# Editing a minibinder for a Bacillus haynesii integrase

The surface this binder covers is mostly helical, with a few adjoining loops, and mixes hydrophobic, polar and acidic side chains. It belongs to a site-specific integrase from Bacillus haynesii, possibly just one domain of it.

Target sequence: MLKTKKFLGRRATDQEIKILLSLLDLTDFVQLRDATALLLMYKTGMRVGMLANLKEEHIDFNGELLRLTGEIVKNREPLLLPFDETLAQLLSVLVNKNDEIRRTYKKDNKFVFLTKYGNQIATGPSNNNIQKRLNRYAREYGLRI

Starting binder, 68 residues: EEKSIFDYLEEKFSKSNNLFKALIVLLKSGDPKKNKKVKLKFLESMEEEYGDNEEFKEMKKKFLKEIE

Co-folded model of the target and the binder:
Amino acid sequence: MLKTKKFLGRRATDQEIKILLSLLDLTDFVQLRDATALLLMYKTGMRVGMLANLKEEHIDFNGELLRLTGEIVKNREPLLLPFDETLAQLLSVLVNKNDEIRRTYKKDNKFVFLTKYGNQIATGPSNNNIQKRLNRYAREYGLRI
Amino acid sequence: EEKSIFDYLEEKFSKSNNLFKALIVLLKSGDPKKNKKVKLKFLESMEEEYGDNEEFKEMKKKFLKEIE
Repeated sequence: MLKTKKFLGRRATDQEIKILLSLLDLTDFVQLRDATALLLMYKTGMRVGMLANLKEEHIDFNGELLRLTGEIVKNREPLLLPFDETLAQLLSVLVNKNDEIRRTYKKDNKFVFLTKYGNQIATGPSNNNIQKRLNRYAREYGLRI
Repeated sequence: EEKSIFDYLEEKFSKSNNLFKALIVLLKSGDPKKNKKVKLKFLESMEEEYGDNEEFKEMKKKFLKEIE
């Protein structure tokens, strides 16, 4: 199994990331979530498994970093992963939209990456819809990410 | 091939207003006071490009009033 950094392959430029973001409709929840996930994995090297366990408590918007402590790091040292302004913007929109989705479907979780029905995304060995969608974007549009 | 995909993507990028659309989504829903500092920074980041846009000005005015 390849790490997220190897999946993204060679260095993607800021221009390539801008192009990808221009291809996604950020007013559509699934596309907003996918864009945020792609950018997060690209910028931090986070694997999709950790992405699925990310919670709102891990986001320090004022400090502009993710504070990965407790169970998400599974007995390893805490990780502090800085994020840039674009990622902060996408995270803020996603977190706000998540509140609406959880209210609609009566969910009581705090995960950052949700299915369109408000559940934690699946990242099991045989079913990883977000990775499948990211692979499709890369293939369909000839992107190196 | 490589040139045609670049030309296609450059045209799509030149019409990129996705972050402005995301700002609209952000400010129209949820609790305006939740994460208000990042919302203010997002508004500020768009000011240079969208400061003269009437929808942006109206959203900014409404948002600032809501967080008083």

All structures and outcomes here are computed from modelled complexes, not measured. Each step makes one edit to the parent sequence, the best design so far, and is compared with it.

## Step 1: N18P

Problem: Binder Asn18, in helix 2, rests against target Leu26. What does proline do here?

Solution: The modelled interaction gets weaker, with no reliable placement for the binder. Proline lacks both asparagine's polar side chain and a backbone NH, and either loss could matter.

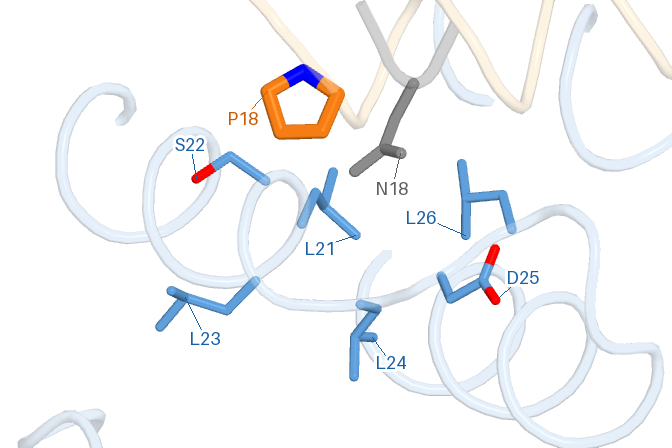
N18P beside target Leu21 through Leu26, with the old side chain gray, the new one orange and target residues blue. The close-ups each come from a single predicted structure, whose polar contacts are dashed; the description keeps to bonds found in a majority of the models.

## Step 2: S45K

Problem: Binder Ser45, in helix 3, hydrogen bonds to target Gln89. How does a long, positive lysine compare?

Solution: It weakens the modelled interaction and leaves the binder's position uncertain. Lysine may be too long to replace serine's close contact.

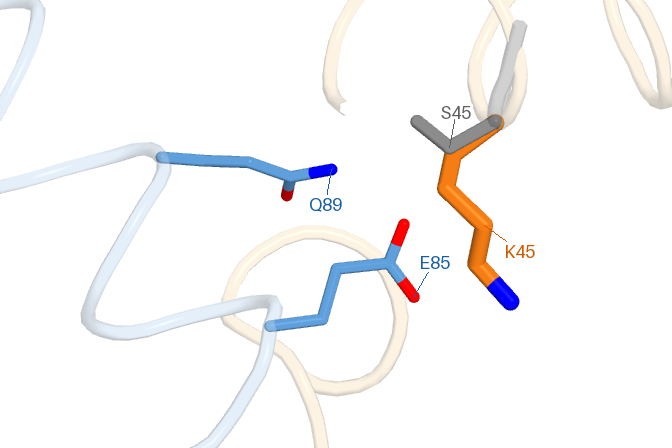
S45K with target Glu85 and Gln89.

## Step 3: S45Q

Problem: Can uncharged glutamine stand in for binder Ser45 and its bond to target Gln89?

Solution: The modelled interaction is weaker again, without a clear pose. Since both replacements are longer than serine, size seems a likelier cause than charge.

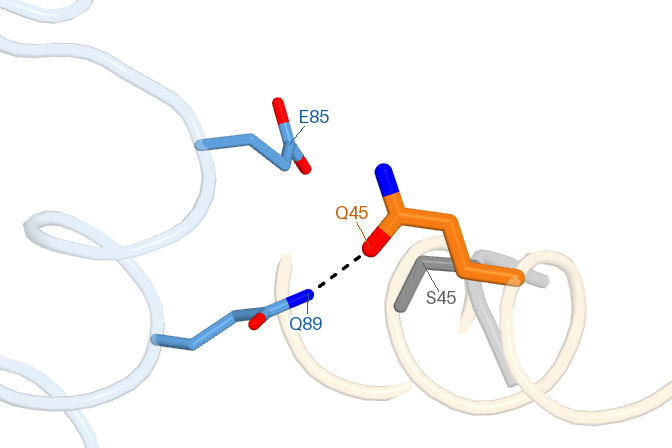
S45Q with target Glu85 and Gln89.

## Step 4: F42T

Problem: Binder Phe42, in helix 3, lies against target Gln89. What happens with the smaller threonine?

Solution: The modelled interaction weakens, and no dependable arrangement emerges. Threonine offers less packing surface and suits helices less well, which may explain it. The starting design remains the parent sequence.

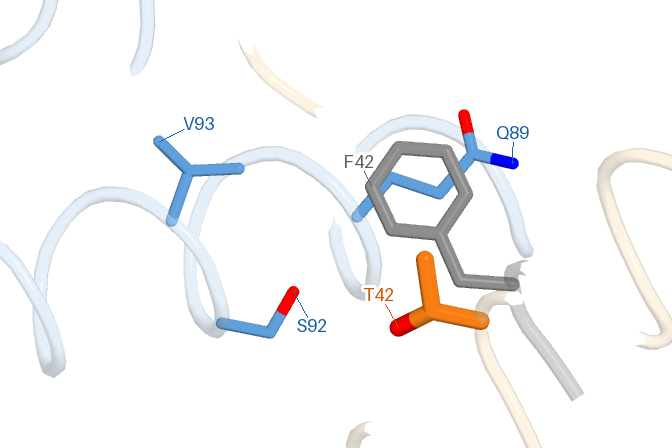
F42T near target Gln89, Ser92 and Val93.

## Step 5: S14P

Problem: Binder Ser14 sits in a loop and makes no lasting contact with the target. Does proline there matter?

Solution: The modelled interaction gets stronger, and S14P joins the parent sequence. Pro14 also stays clear of the target, but the binder shifts. Its Leu19 now meets target Leu26 and Leu90, and its Leu23 meets Gln89. Binder Lys21 and Val25 leave target Thr27, and Val25 also leaves Val93. A stiffer loop may favor this new seating.

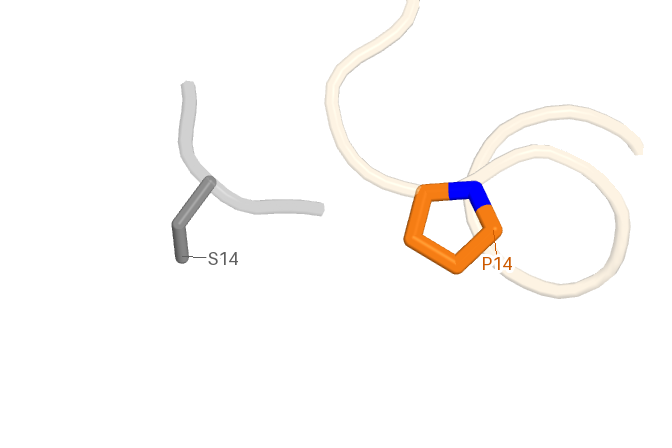
S14P, with no target residue close enough to draw.

## Step 6: K39R

Problem: Binder Lys39, in helix 3, has no steady partner on the target. What does arginine, with the same charge, change?

Solution: The result is a weaker modelled interaction and an uncertain pose. The contacts do not explain why.

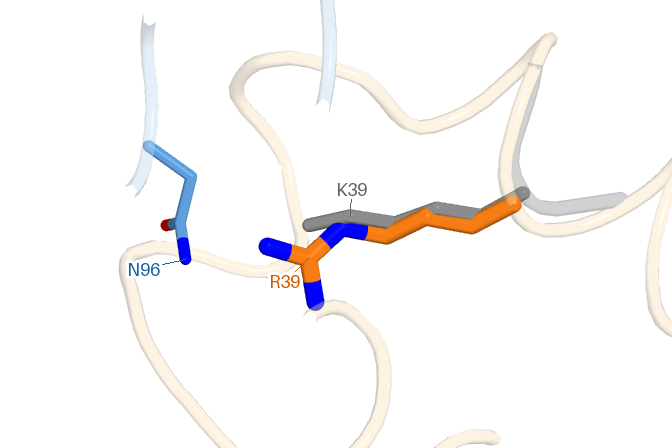
K39R near target Asn96.

## Step 7: S45K

Problem: In the current parent sequence, binder Ser45 no longer holds a target contact. How does lysine fare now?

Solution: The modelled interaction gets much weaker, and the binder has no clear placement. A lost bond to target Gln89 therefore cannot be the whole story at this position.

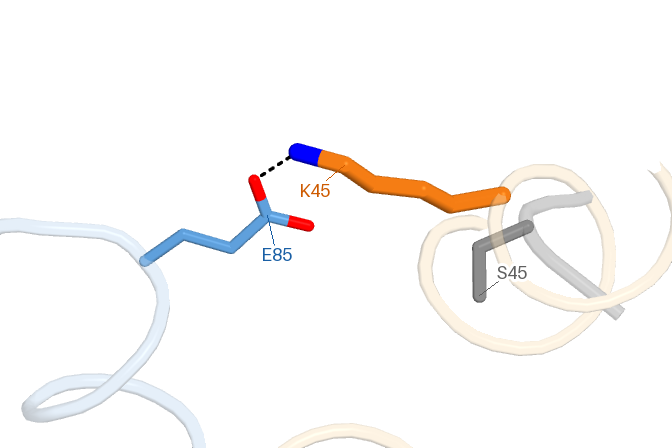
S45K near target Glu85.

## Step 8: K34L

Problem: Binder Lys34, in a loop, forms salt bridges with target Glu56 and Asp99. What if it becomes hydrophobic leucine?

Solution: The modelled interaction weakens sharply, leaving no trustworthy pose. Leucine cannot pair with either carboxylate, so this acidic patch probably needs a positive partner.

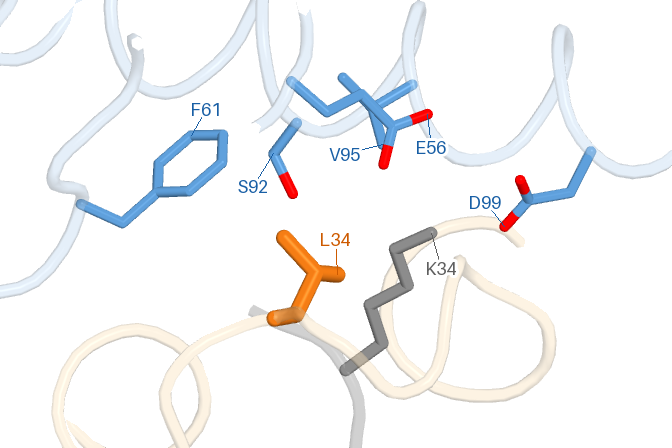
K34L among target Glu56, Phe61, Ser92, Val95 and Asp99.

## Step 9: L26S

Problem: Binder Leu26, in helix 2, presses against target Ser92, Val93 and Asn96. What follows from a small, polar serine?

Solution: The modelled interaction gets much stronger, and L26S is carried forward. Ser26 still touches target Val93 and makes hydrogen bonds to Asn96, one involving backbone. Binder Ser29 gains a backbone hydrogen bond with Asn96 too. Binder Lys34 settles against target Asp99, though it also nears the like-charged Arg102. The smaller side chain probably lets polar groups gather around Asn96.

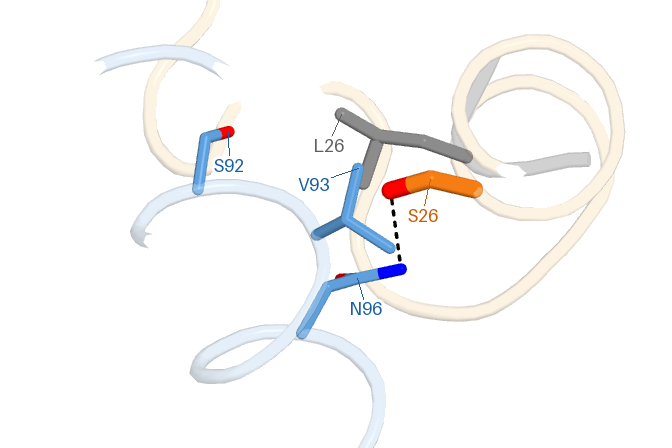
L26S with target Ser92, Val93 and Asn96.

## Step 10: K62E

Problem: Binder Lys62, in helix 4, makes no regular target contact. What does reversing its charge do?

Solution: A much weaker modelled interaction follows, with the pose unresolved. No contact accounts for this, although extra negative charge might disturb the binder's fold or its approach to an acidic surface.

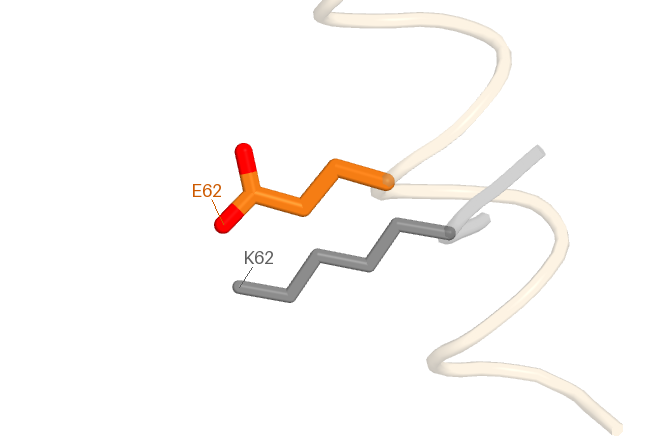
K62E, with no target residue near enough to show.

## Step 11: N35A

Problem: Binder Asn35, a loop residue, nestles against target Phe61 and Ser92. Is alanine enough?

Solution: The modelled interaction becomes much weaker, and the binder cannot be placed with confidence. Alanine may be too short to fill the space, or the loop may depend on asparagine for its shape.

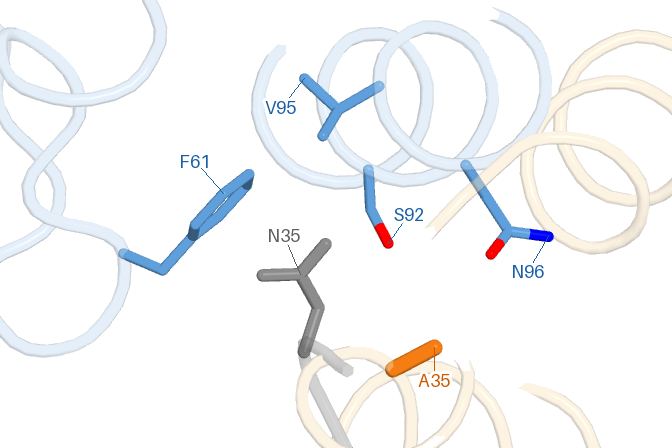
N35A with target Phe61, Ser92, Val95 and Asn96.

## Step 12: L27F

Problem: Binder Leu27, in helix 2, has no sustained contact with the target. What does an aromatic ring do there?

Solution: The modelled interaction gets weaker. Phe27 finds no target partner either, while binder Ser26 and Ser29 lose their backbone hydrogen bonds with target Asn96, and binder Lys34 no longer packs against Asp99. The added bulk may nudge the helix and neighboring loop out of place.

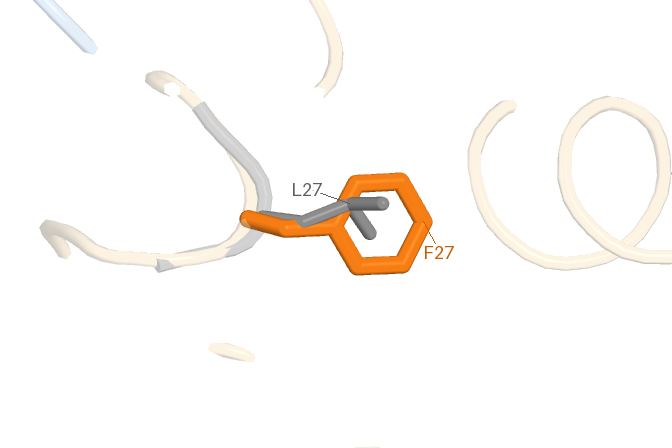
L27F, with no target residue within drawing range.

## Step 13: S26T

Problem: Binder Ser26 touches target Val93 and hydrogen bonds to Asn96. How does threonine's extra methyl group affect things?

Solution: The modelled interaction stays about the same, so the parent sequence keeps serine. Thr26 only packs against target Asn96, and binder Ser29 loses its bond there. However, binder Asn35 now hydrogen bonds to Asn96, Lys34 leans on it, and Ala22 reaches target Val93. These exchanges appear to cancel out.

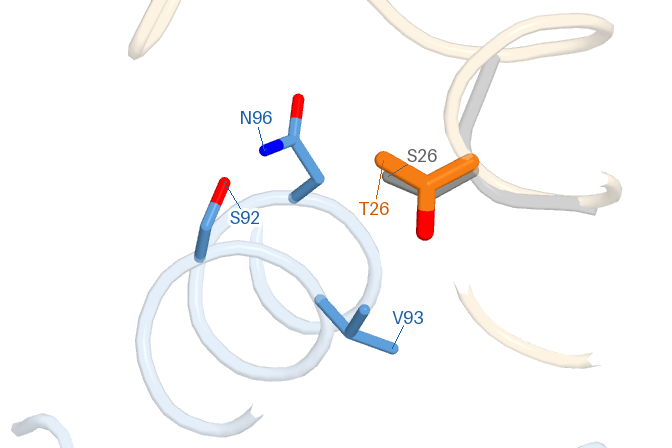
S26T with target Ser92, Val93 and Asn96.

## Step 14: L23I

Problem: Binder Leu23, in helix 2, sits against target Gln89 and Val93. What about its isomer, isoleucine?

Solution: This strengthens the modelled interaction, and L23I enters the parent sequence. Ile23 keeps both partners, while binder Val38 gains a backbone hydrogen bond with target Gln89 and binder Lys41 gains a salt bridge with Glu85. Branching nearer the backbone may let helix 3 sit more snugly.

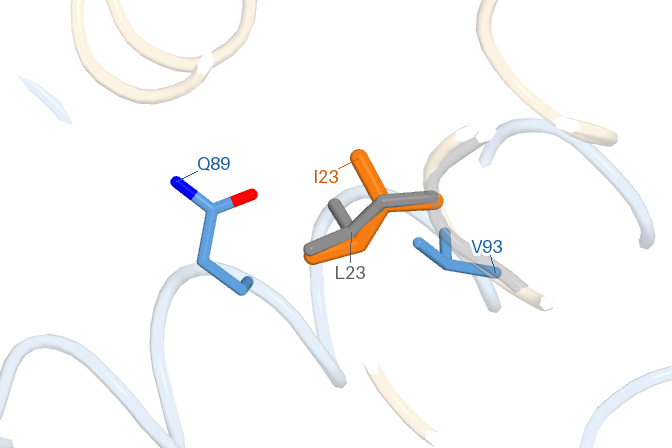
L23I with target Gln89 and Val93.

## Step 15: S45K

Problem: Binder Ser45 still lacks a steady target contact. What does lysine do with Ile23 in place?

Solution: The modelled interaction gets much weaker. Lys45 packs against target Glu85 and forms a salt bridge with it, but the binder shifts. Three binder contacts disappear: Phe6 with target Asp25, Asn18 with the Leu21 backbone, and Val38's hydrogen bond with Gln89. Fitting a long side chain here seems to cost more than the bridge returns.

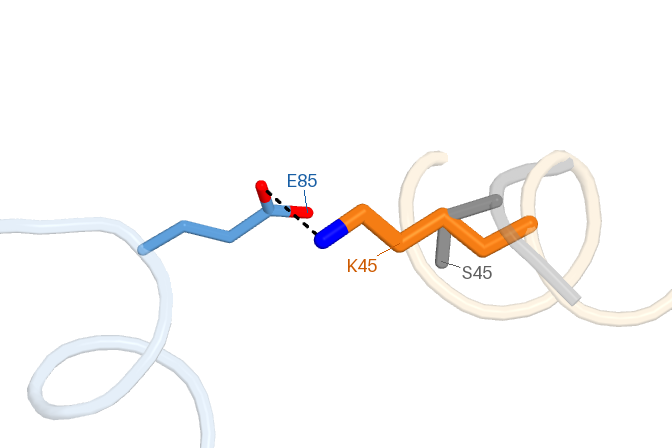
S45K with target Glu85.

## Step 16: N18P

Problem: Binder Asn18 now hydrogen bonds to the backbone of target Leu21, Ser22 and Leu24, besides touching Leu26. How does proline compare in this setting?

Solution: The modelled interaction is much weaker. Pro18 merely rests on target Leu21 and Ser22. Binder Phe42 picks up target Ala88 and Gln89, but binder Val38 loses its hydrogen bond with Gln89. Proline cannot donate hydrogen bonds, which likely costs the binder an anchor.

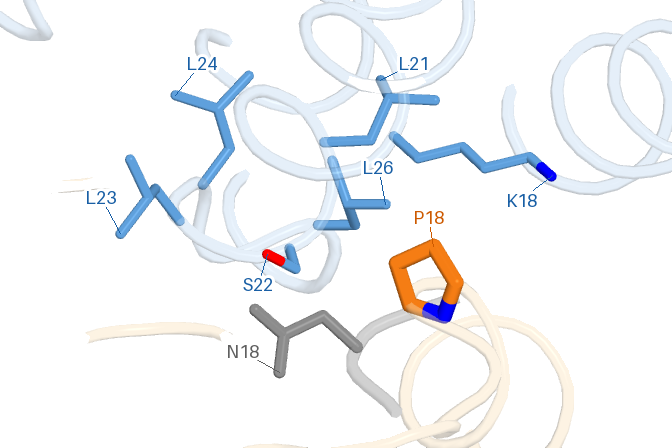
N18P beside target Lys18, Leu21, Ser22, Leu23, Leu24 and Leu26.

## What this target wants

The best design carries S14P, L23I and L26S. Its modelled interaction is much stronger than the starting design's, and its interface is confidently predicted.

Final sequence: EEKSIFDYLEEKFPKSNNLFKAIIVSLKSGDPKKNKKVKLKFLESMEEEYGDNEEFKEMKKKFLKEIE

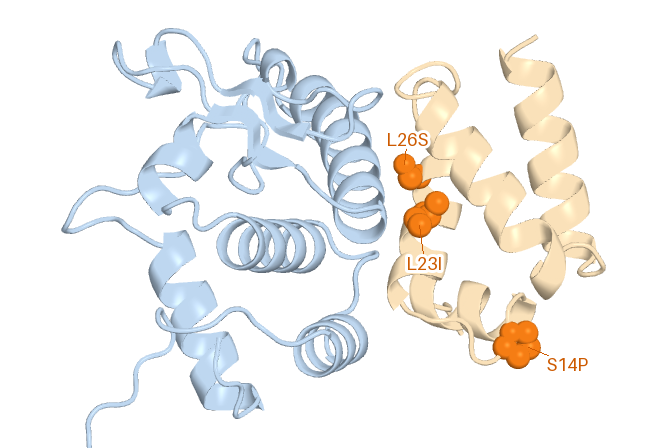
The final complex, with the target pale blue, the binder pale orange and the changed side chains as orange spheres.

The predictions favor a hydrophobic center in helix 2, where binder Leu19, Ala22 and Ile23 together cover target Leu26, Gln89, Leu90 and Val93. Polar residues flank it: asparagine at binder position 18 bonds to the target backbone, and a small serine or threonine at 26 faces target Asn96. Proline at 14 appears to help indirectly.

They also favor positive charge opposite the acidic patches, with binder Lys34 pairing with target Glu56 and Asp99, and binder Lys41 with Glu64 and Glu85. Binder Asn35 and Val38 cover target Phe61, while Ile5 and Phe6 meet target Thr27 and Asp25, respectively. Of these six, only Lys34 and Asn35 are tested by edits.

On the binder, the predictions argue against proline at 18, leucine at 34, alanine at 35, long side chains at 45 and, in the starting pose, threonine at 42. Positions without target contacts need care too, since L27F, K39R and K62E each weaken the modelled interaction.